Interviewer: The target is bacterial small ribosomal subunit protein bS20: MAKSKSAIKRHKQSLKRRTRNRHVRSSVRSAIKEVRSALENRNTEEAGKVLSKAASVISRAGSKGVVHRKTVARKVARLSRAVHKAAPGSA

The starting nanobody, numbered sequentially along its chain, is: QVQLVESGGGLVQAGGSLRLSCAASGIEFEFAAMAWYRQDPGKQRALVARIGPLGKTEYDDSVKGRFTISRDNAKNTVHLQMNSLKPEDTAVYYCNAEAVLRGVNYWGQGTQVTVSS

All structures and binding outcomes here are computational predictions, and none has been measured.

The nanobody's G52, in CDR2, only grazes the target's E40. Is G52N a good idea or a bad idea for binding?

Designer: A bad idea: predicted binding drops sharply, and no reliable pose emerges. The loop may need glycine's small size or flexibility, so G52 stays.

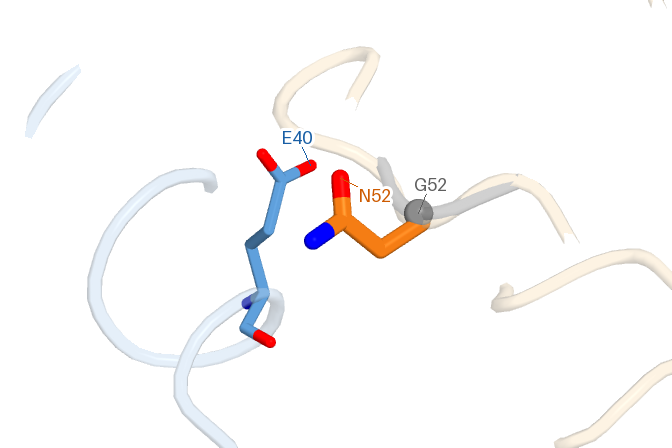
G52N is overlaid on the earlier pose near target E40, with the old residue gray, the new one orange and the target blue. Only one of the repeated predictions is pictured each time, with dashes for its possible hydrogen bonds; some don't hold up in repeat predictions, and the text doesn't count them.

Interviewer: Also in CDR2, L54 lies against target K33, R36, S37 and E40, with a backbone hydrogen bond to E40. How does L54E affect binding?

Designer: It boosts predicted binding and is carried forward. Glutamate keeps the backbone bond and forms salt bridges with K33 and R36, probably suiting this positive patch better than leucine. The binder's E30 also pairs with R36, while its V100 loses target L39.

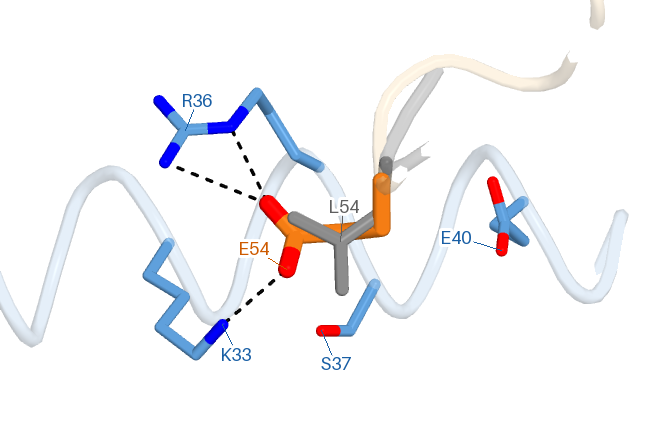
L54E is shown with target K33, R36, S37 and E40.

Interviewer: Binder E30 pairs with target R36, G52 grazes E40, P53 rests on R36 and E40, and L101 meets L39, R42 and T44. With E30K, G52S, P53I and L101N, do we lose affinity?

Designer: Yes, predicted affinity falls steeply, with no dependable pose. Lysine may repel R36, and asparagine may sacrifice hydrophobic packing, but the four effects can't be separated.

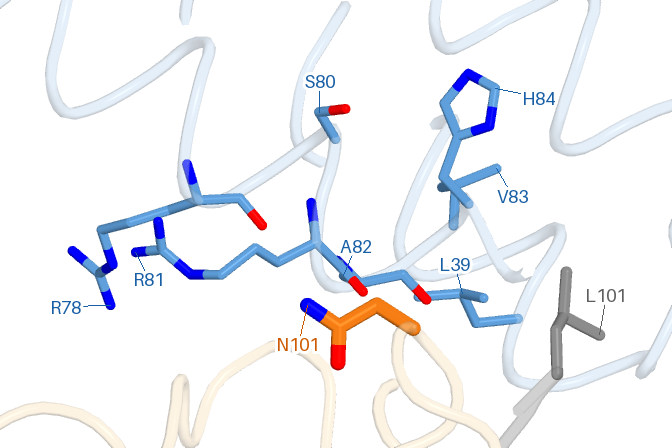
L101N is overlaid on the earlier pose with target L39, R78 and S80 through H84.

Interviewer: In CDR3, V100 leans on target R42. Is V100L a good idea?

Designer: Not here; modelled binding drops, so valine stays. Leucine contacts target L39 instead, and binder L101 trades R42 for A82. Binder E28 loses its R81 salt bridge and F31 loses A82, suggesting that the extra bulk shifts the fit.

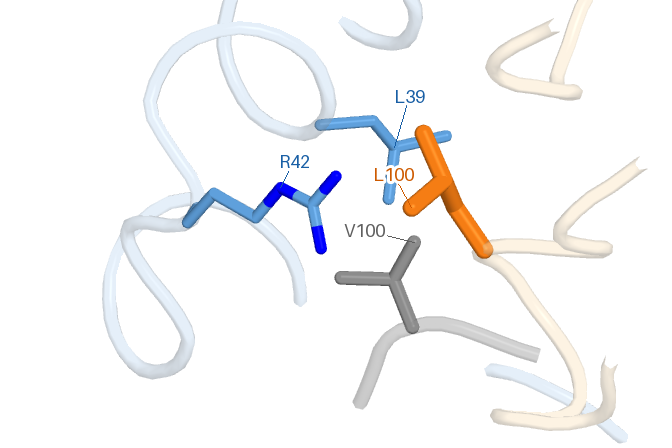
V100L is shown with target L39 and R42.

Interviewer: Binder E30 and P53 contact target R36, P53 also meets E40, and E98 and V100 engage R42. What do E30D, P53Y, E98S and V100W do together?

Designer: They severely erode predicted binding, leaving no convincing pose. Two large rings may crowd the interface, and serine cannot replace E98's salt bridge, though no single cause is isolated.

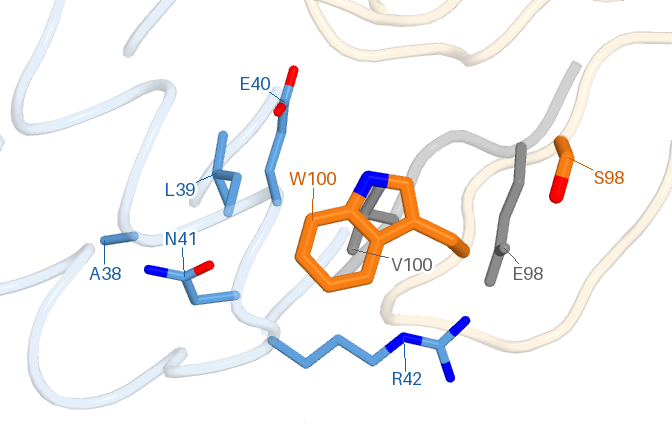
V100W and E98S are shown with target A38 through R42.

Interviewer: G55 in CDR2 has a backbone hydrogen bond to target E40, and L101 in CDR3 touches L39, R42 and T44. Do G55S and L101F cost affinity?

Designer: No, we are predicted to gain it, making this the best design so far. Phenylalanine keeps those contacts and adds target N43, A47 and V83, while binder V100 regains L39. Serine only brushes E40. The ring plausibly covers this largely hydrophobic patch more fully, but neither change is tested alone.

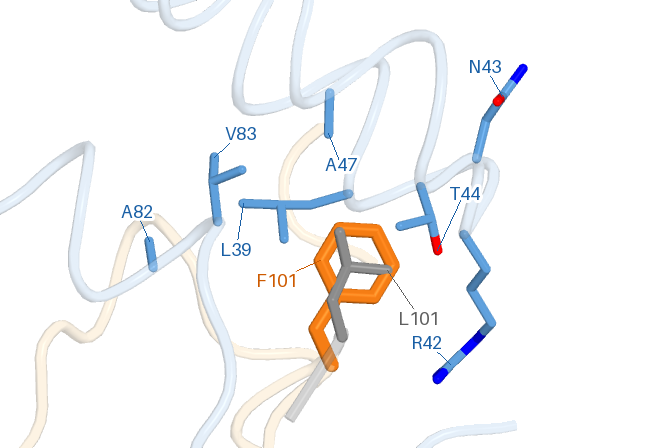
L101F is shown with target L39, R42, N43, T44, A47, A82 and V83.

Interviewer: E98 in CDR3 forms a salt bridge with target R42. E98D: good idea or bad?

Designer: Bad; computed binding drops. The bridge survives and binder E28 gains packing against R81, but K56 loses its backbone bond to target E40. Reaching R42 with a shorter acid may pull the binder out of position.

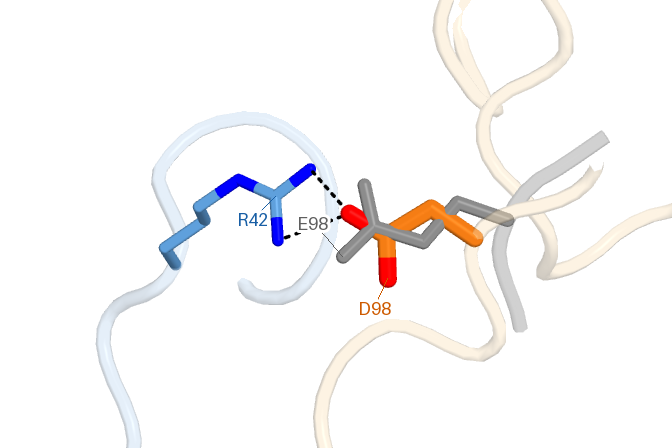
E98D is shown with target R42.

Interviewer: Besides that backbone bond, K56 in CDR2 packs against target E40. How does K56Y affect binding?

Designer: It greatly weakens predicted binding, and the binder can't be placed reliably. The ring may fit poorly, or the positive charge beside E40 may be missed.

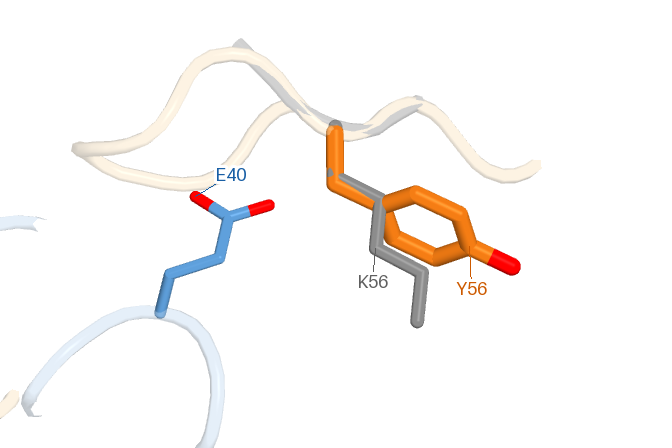
K56Y is overlaid on the earlier pose beside target E40.

Interviewer: Binder V100 now touches target L39 and R42. If we make V100G, do we lose affinity?

Designer: Yes, expected affinity falls. Glycine only skims target L39, A82, V83 and K85. Binder F101 picks up A38 and V104 picks up K85, but these apparently don't replace valine's packing.

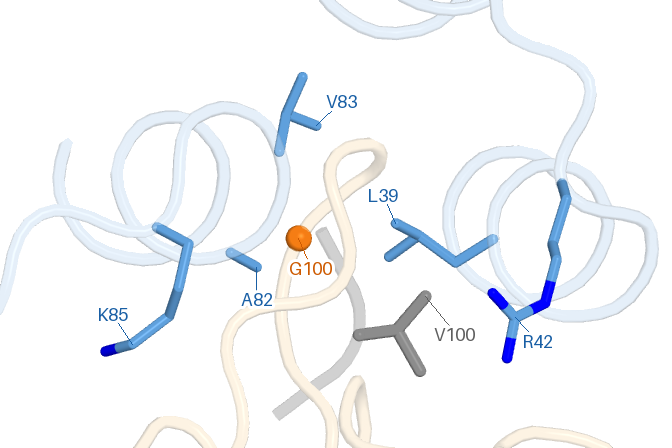
V100G is shown with target L39, R42, A82, V83 and K85.

Interviewer: F31 in CDR1 nestles among target I32, R36, L39, L79 and A82. Is F31V a good idea?

Designer: No, predicted binding plunges, with no trustworthy pose. The phenyl ring spans two target helices, and valine, though hydrophobic, is probably too short to do that.

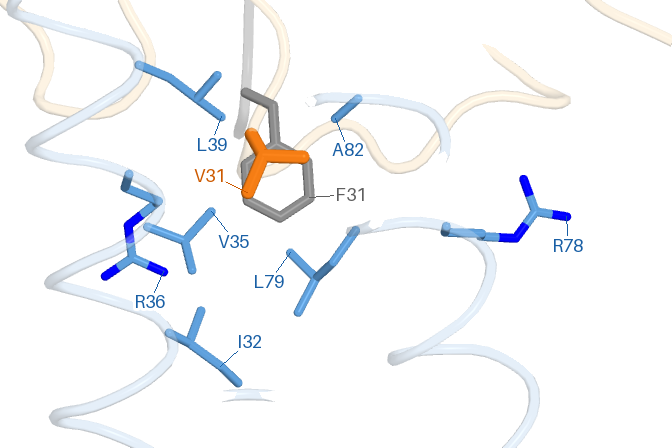
F31V is shown with target I32, V35, R36, L39, R78, L79 and A82.

Interviewer: Back at binder V100, against target L39 and R42, what does V100T do?

Designer: It erodes modelled binding badly. Threonine makes only glancing contact with target R81, A82, K85 and A86, and binder F101 loses R42. As it is about valine's size, its polar hydroxyl is the likely problem, though the contacts don't explain why it fares worse than glycine.

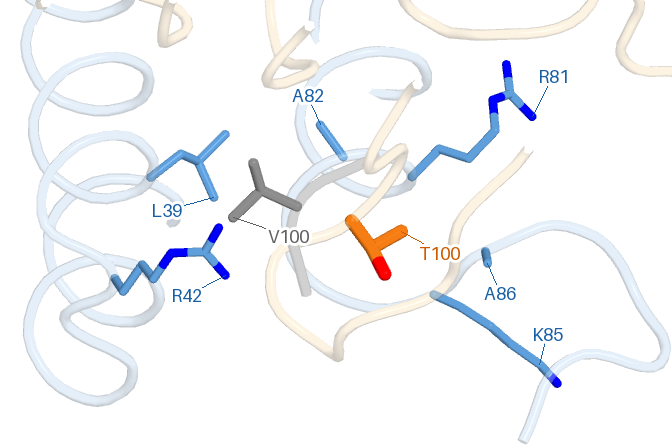
V100T is shown with target L39, R42, R81, A82, K85 and A86.

Interviewer: Binder K56 holds target E40 through packing and a backbone bond. Does K56N lose affinity?

Designer: Yes, a great deal in the prediction. Yet asparagine still packs against E40 and hydrogen-bonds to it, and binder E28 gains packing on R81, so the contacts explain little. Like tyrosine, asparagine removes a positive charge, which may matter.

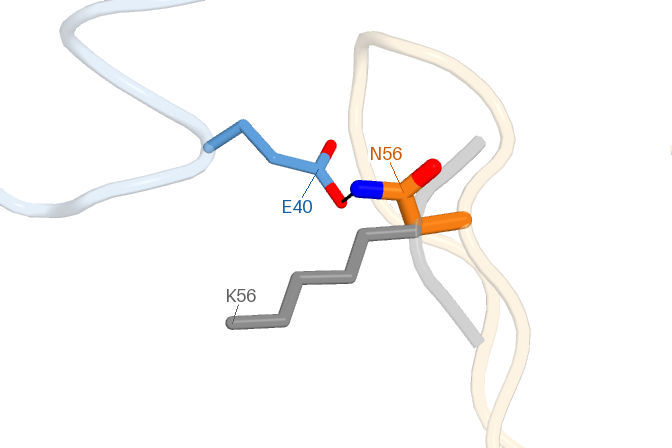
K56N is shown with target E40.

Interviewer: In CDR2, G52 brushes target E40, and P53 sits against R36 and E40. Are G52A and P53L a good idea?

Designer: A bad one; predicted binding drops heavily, and the pose is uncertain. Glycine permits unusual backbone angles and proline restricts them, so replacing both may reshape the loop.

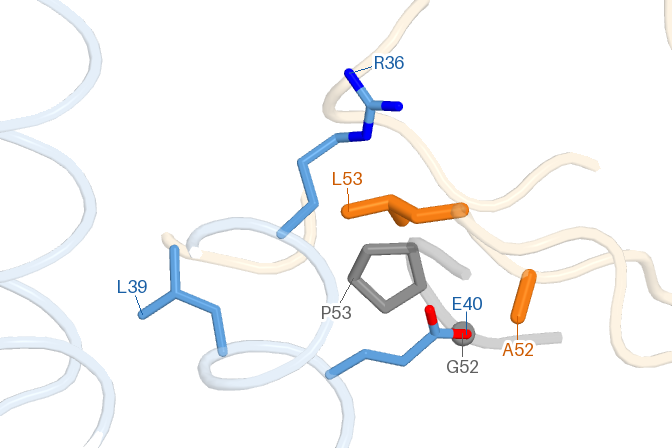
P53L and G52A are shown with target R36, L39 and E40.

Interviewer: Binder P53 touches target R36 and E40, while E54 bridges to K33 and R36. How do P53W and E54Y affect binding?

Designer: They sharply reduce computed binding, with no credible pose. Tyrosine cannot form those salt bridges, and tryptophan may distort the loop; either could be responsible.

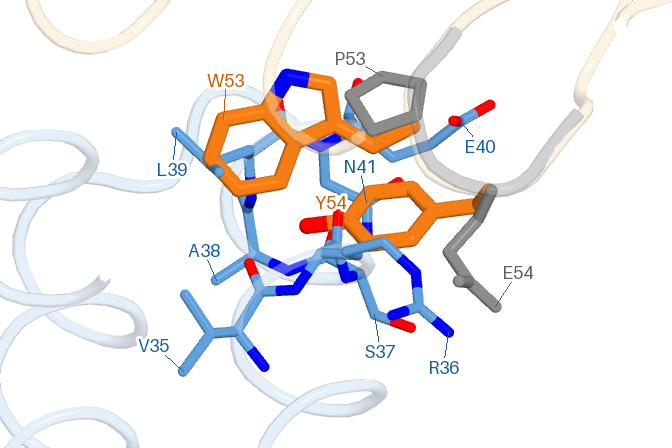
E54Y and P53W are overlaid on the earlier pose with target V35 through N41.

Interviewer: Binder F31 lies across the two helices, A33 grazes target R42, P53 meets R36 and E40, and E98 pairs with R42. Do F31Y, A33L, P53I and E98Y cost affinity?

Designer: Yes, predicted affinity falls a long way, and no clear pose remains. All four add bulk and one removes a salt bridge, so crowding and lost charge are both plausible.

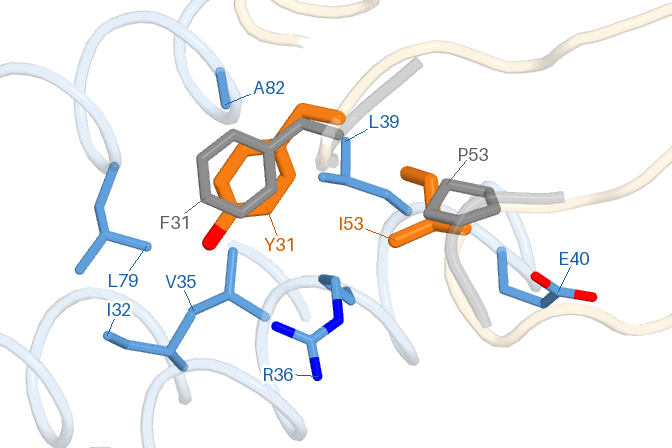
F31Y and P53I are overlaid on the earlier pose with target I32, V35, R36, L39, E40, L79 and A82.

Interviewer: Binder E54 pairs with target K33 and R36, and E98 with R42. E54G with E98D: good idea or bad?

Designer: Bad; modelled binding drops steeply. Glycine keeps the backbone bond to E40 but loses both salt bridges, and binder P53 loses R36. D98 still reaches R42, and S55 gains a backbone bond to E40. Since E98D alone is milder, E54G probably adds to the damage.

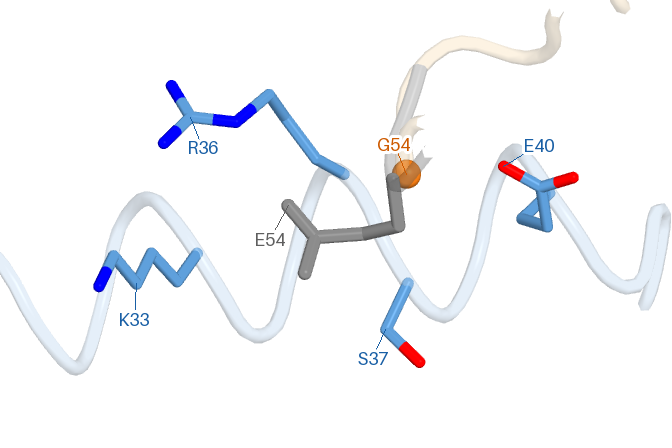
E54G is shown with target K33, R36, S37 and E40.

Interviewer: E28 in CDR1 forms salt bridges with target R78 and R81, and binder K56 holds E40. What happens when E28D and K56R accompany E54G and E98D?

Designer: Predicted binding is far weaker than for the best design so far, with no reliable pose. The set includes the previous unfavorable pair, so it says little about E28D or K56R, both of which preserve charge.

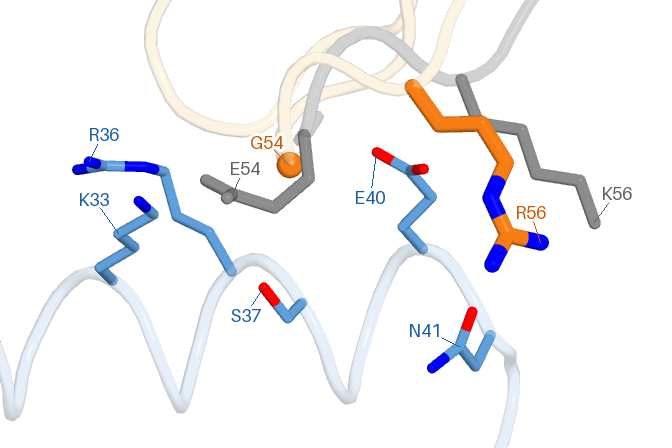
E54G and K56R are shown with target K33, R36, S37, E40 and N41.

Interviewer: Binder F31 contacts target I32, R36, L39, L79 and A82, while S55 skims E40. With F31Y and S55K, do we lose affinity?

Designer: Yes, the predicted loss is large. Tyrosine gives up I32 and adds V35 and R78, while lysine hardly engages E40. Binder F101 loses R42, and E28 gains packing on R81. The hydroxyl may suit this hydrophobic site poorly, but lysine could share the blame.

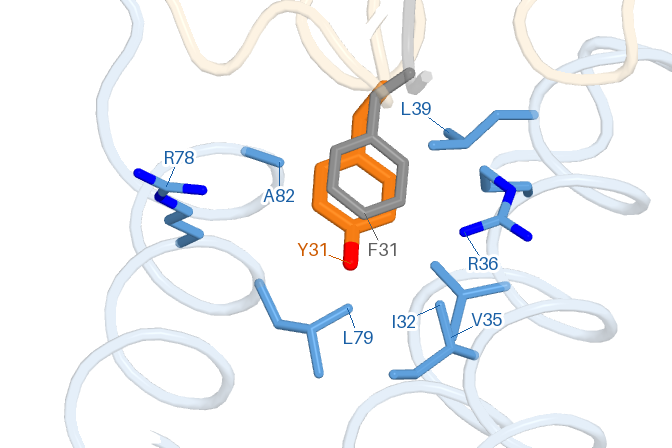
F31Y is shown with target I32, V35, R36, L39, R78, L79 and A82.

Interviewer: A32 in CDR1 has no consistent target contact. In CDR3, V100 touches target L39 and R42, F101 covers those plus N43, T44, A47 and V83, and R102 grazes R81, K85 and A86. Are A32V, V100L, F101L and R102K a good idea?

Designer: Yes, predicted affinity rises, and all four are kept. L100 packs against L39 and makes a backbone hydrogen bond to R42, L101 meets L39, R42, T44 and A86, and K102 rests on K85. Binder S55 gains a backbone bond to E40, while V32 still makes no lasting contact.

V100L alone was unfavorable earlier, also beside L101, so its effect seems to depend on other positions. No single change can take the credit.

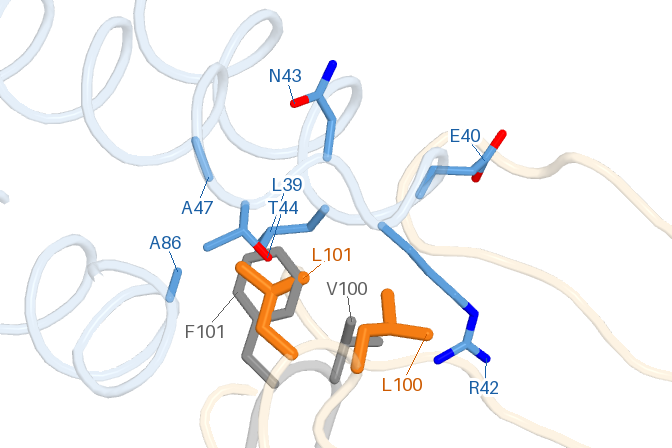
F101L and V100L are shown with target L39, E40, R42, N43, T44, A47 and A86.

Interviewer: Which design is best overall?

Designer: That one, predicted to bind far better than the start, with a confidently modelled interface. It carries A32V, L54E, G55S, V100L and R102K: QVQLVESGGGLVQAGGSLRLSCAASGIEFEFVAMAWYRQDPGKQRALVARIGPESKTEYDDSVKGRFTISRDNAKNTVHLQMNSLKPEDTAVYYCNAEALLKGVNYWGQGTQVTVSS

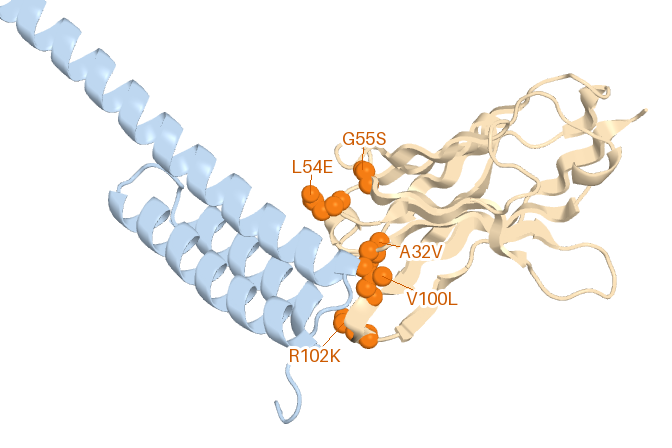
The final complex shows the target in pale blue and the binder in pale orange, with side chains that differ from the start as orange spheres.

Interviewer: What does this target want from a binder?

Designer: The predictions favor acidic side chains facing its positive residues: binder E28 at target R78 and R81, E30 at R36 and R78, E54 at K33 and R36, and E98 at R42. The clearest evidence is that glutamate beats leucine at 54 and aspartate at 98.

They also favor hydrophobic packing around target L39, with phenylalanine at binder position 31 and nonpolar residues at 100 and 101, whose best sizes seem to depend on context. Near target E40, they favor keeping the binder's G52, P53 and K56, although P53 is only ever changed alongside other residues.

They argue against shrinking F31 to valine, putting glycine or threonine at 100, neutralizing K56, or adding bulk at 52 and 53.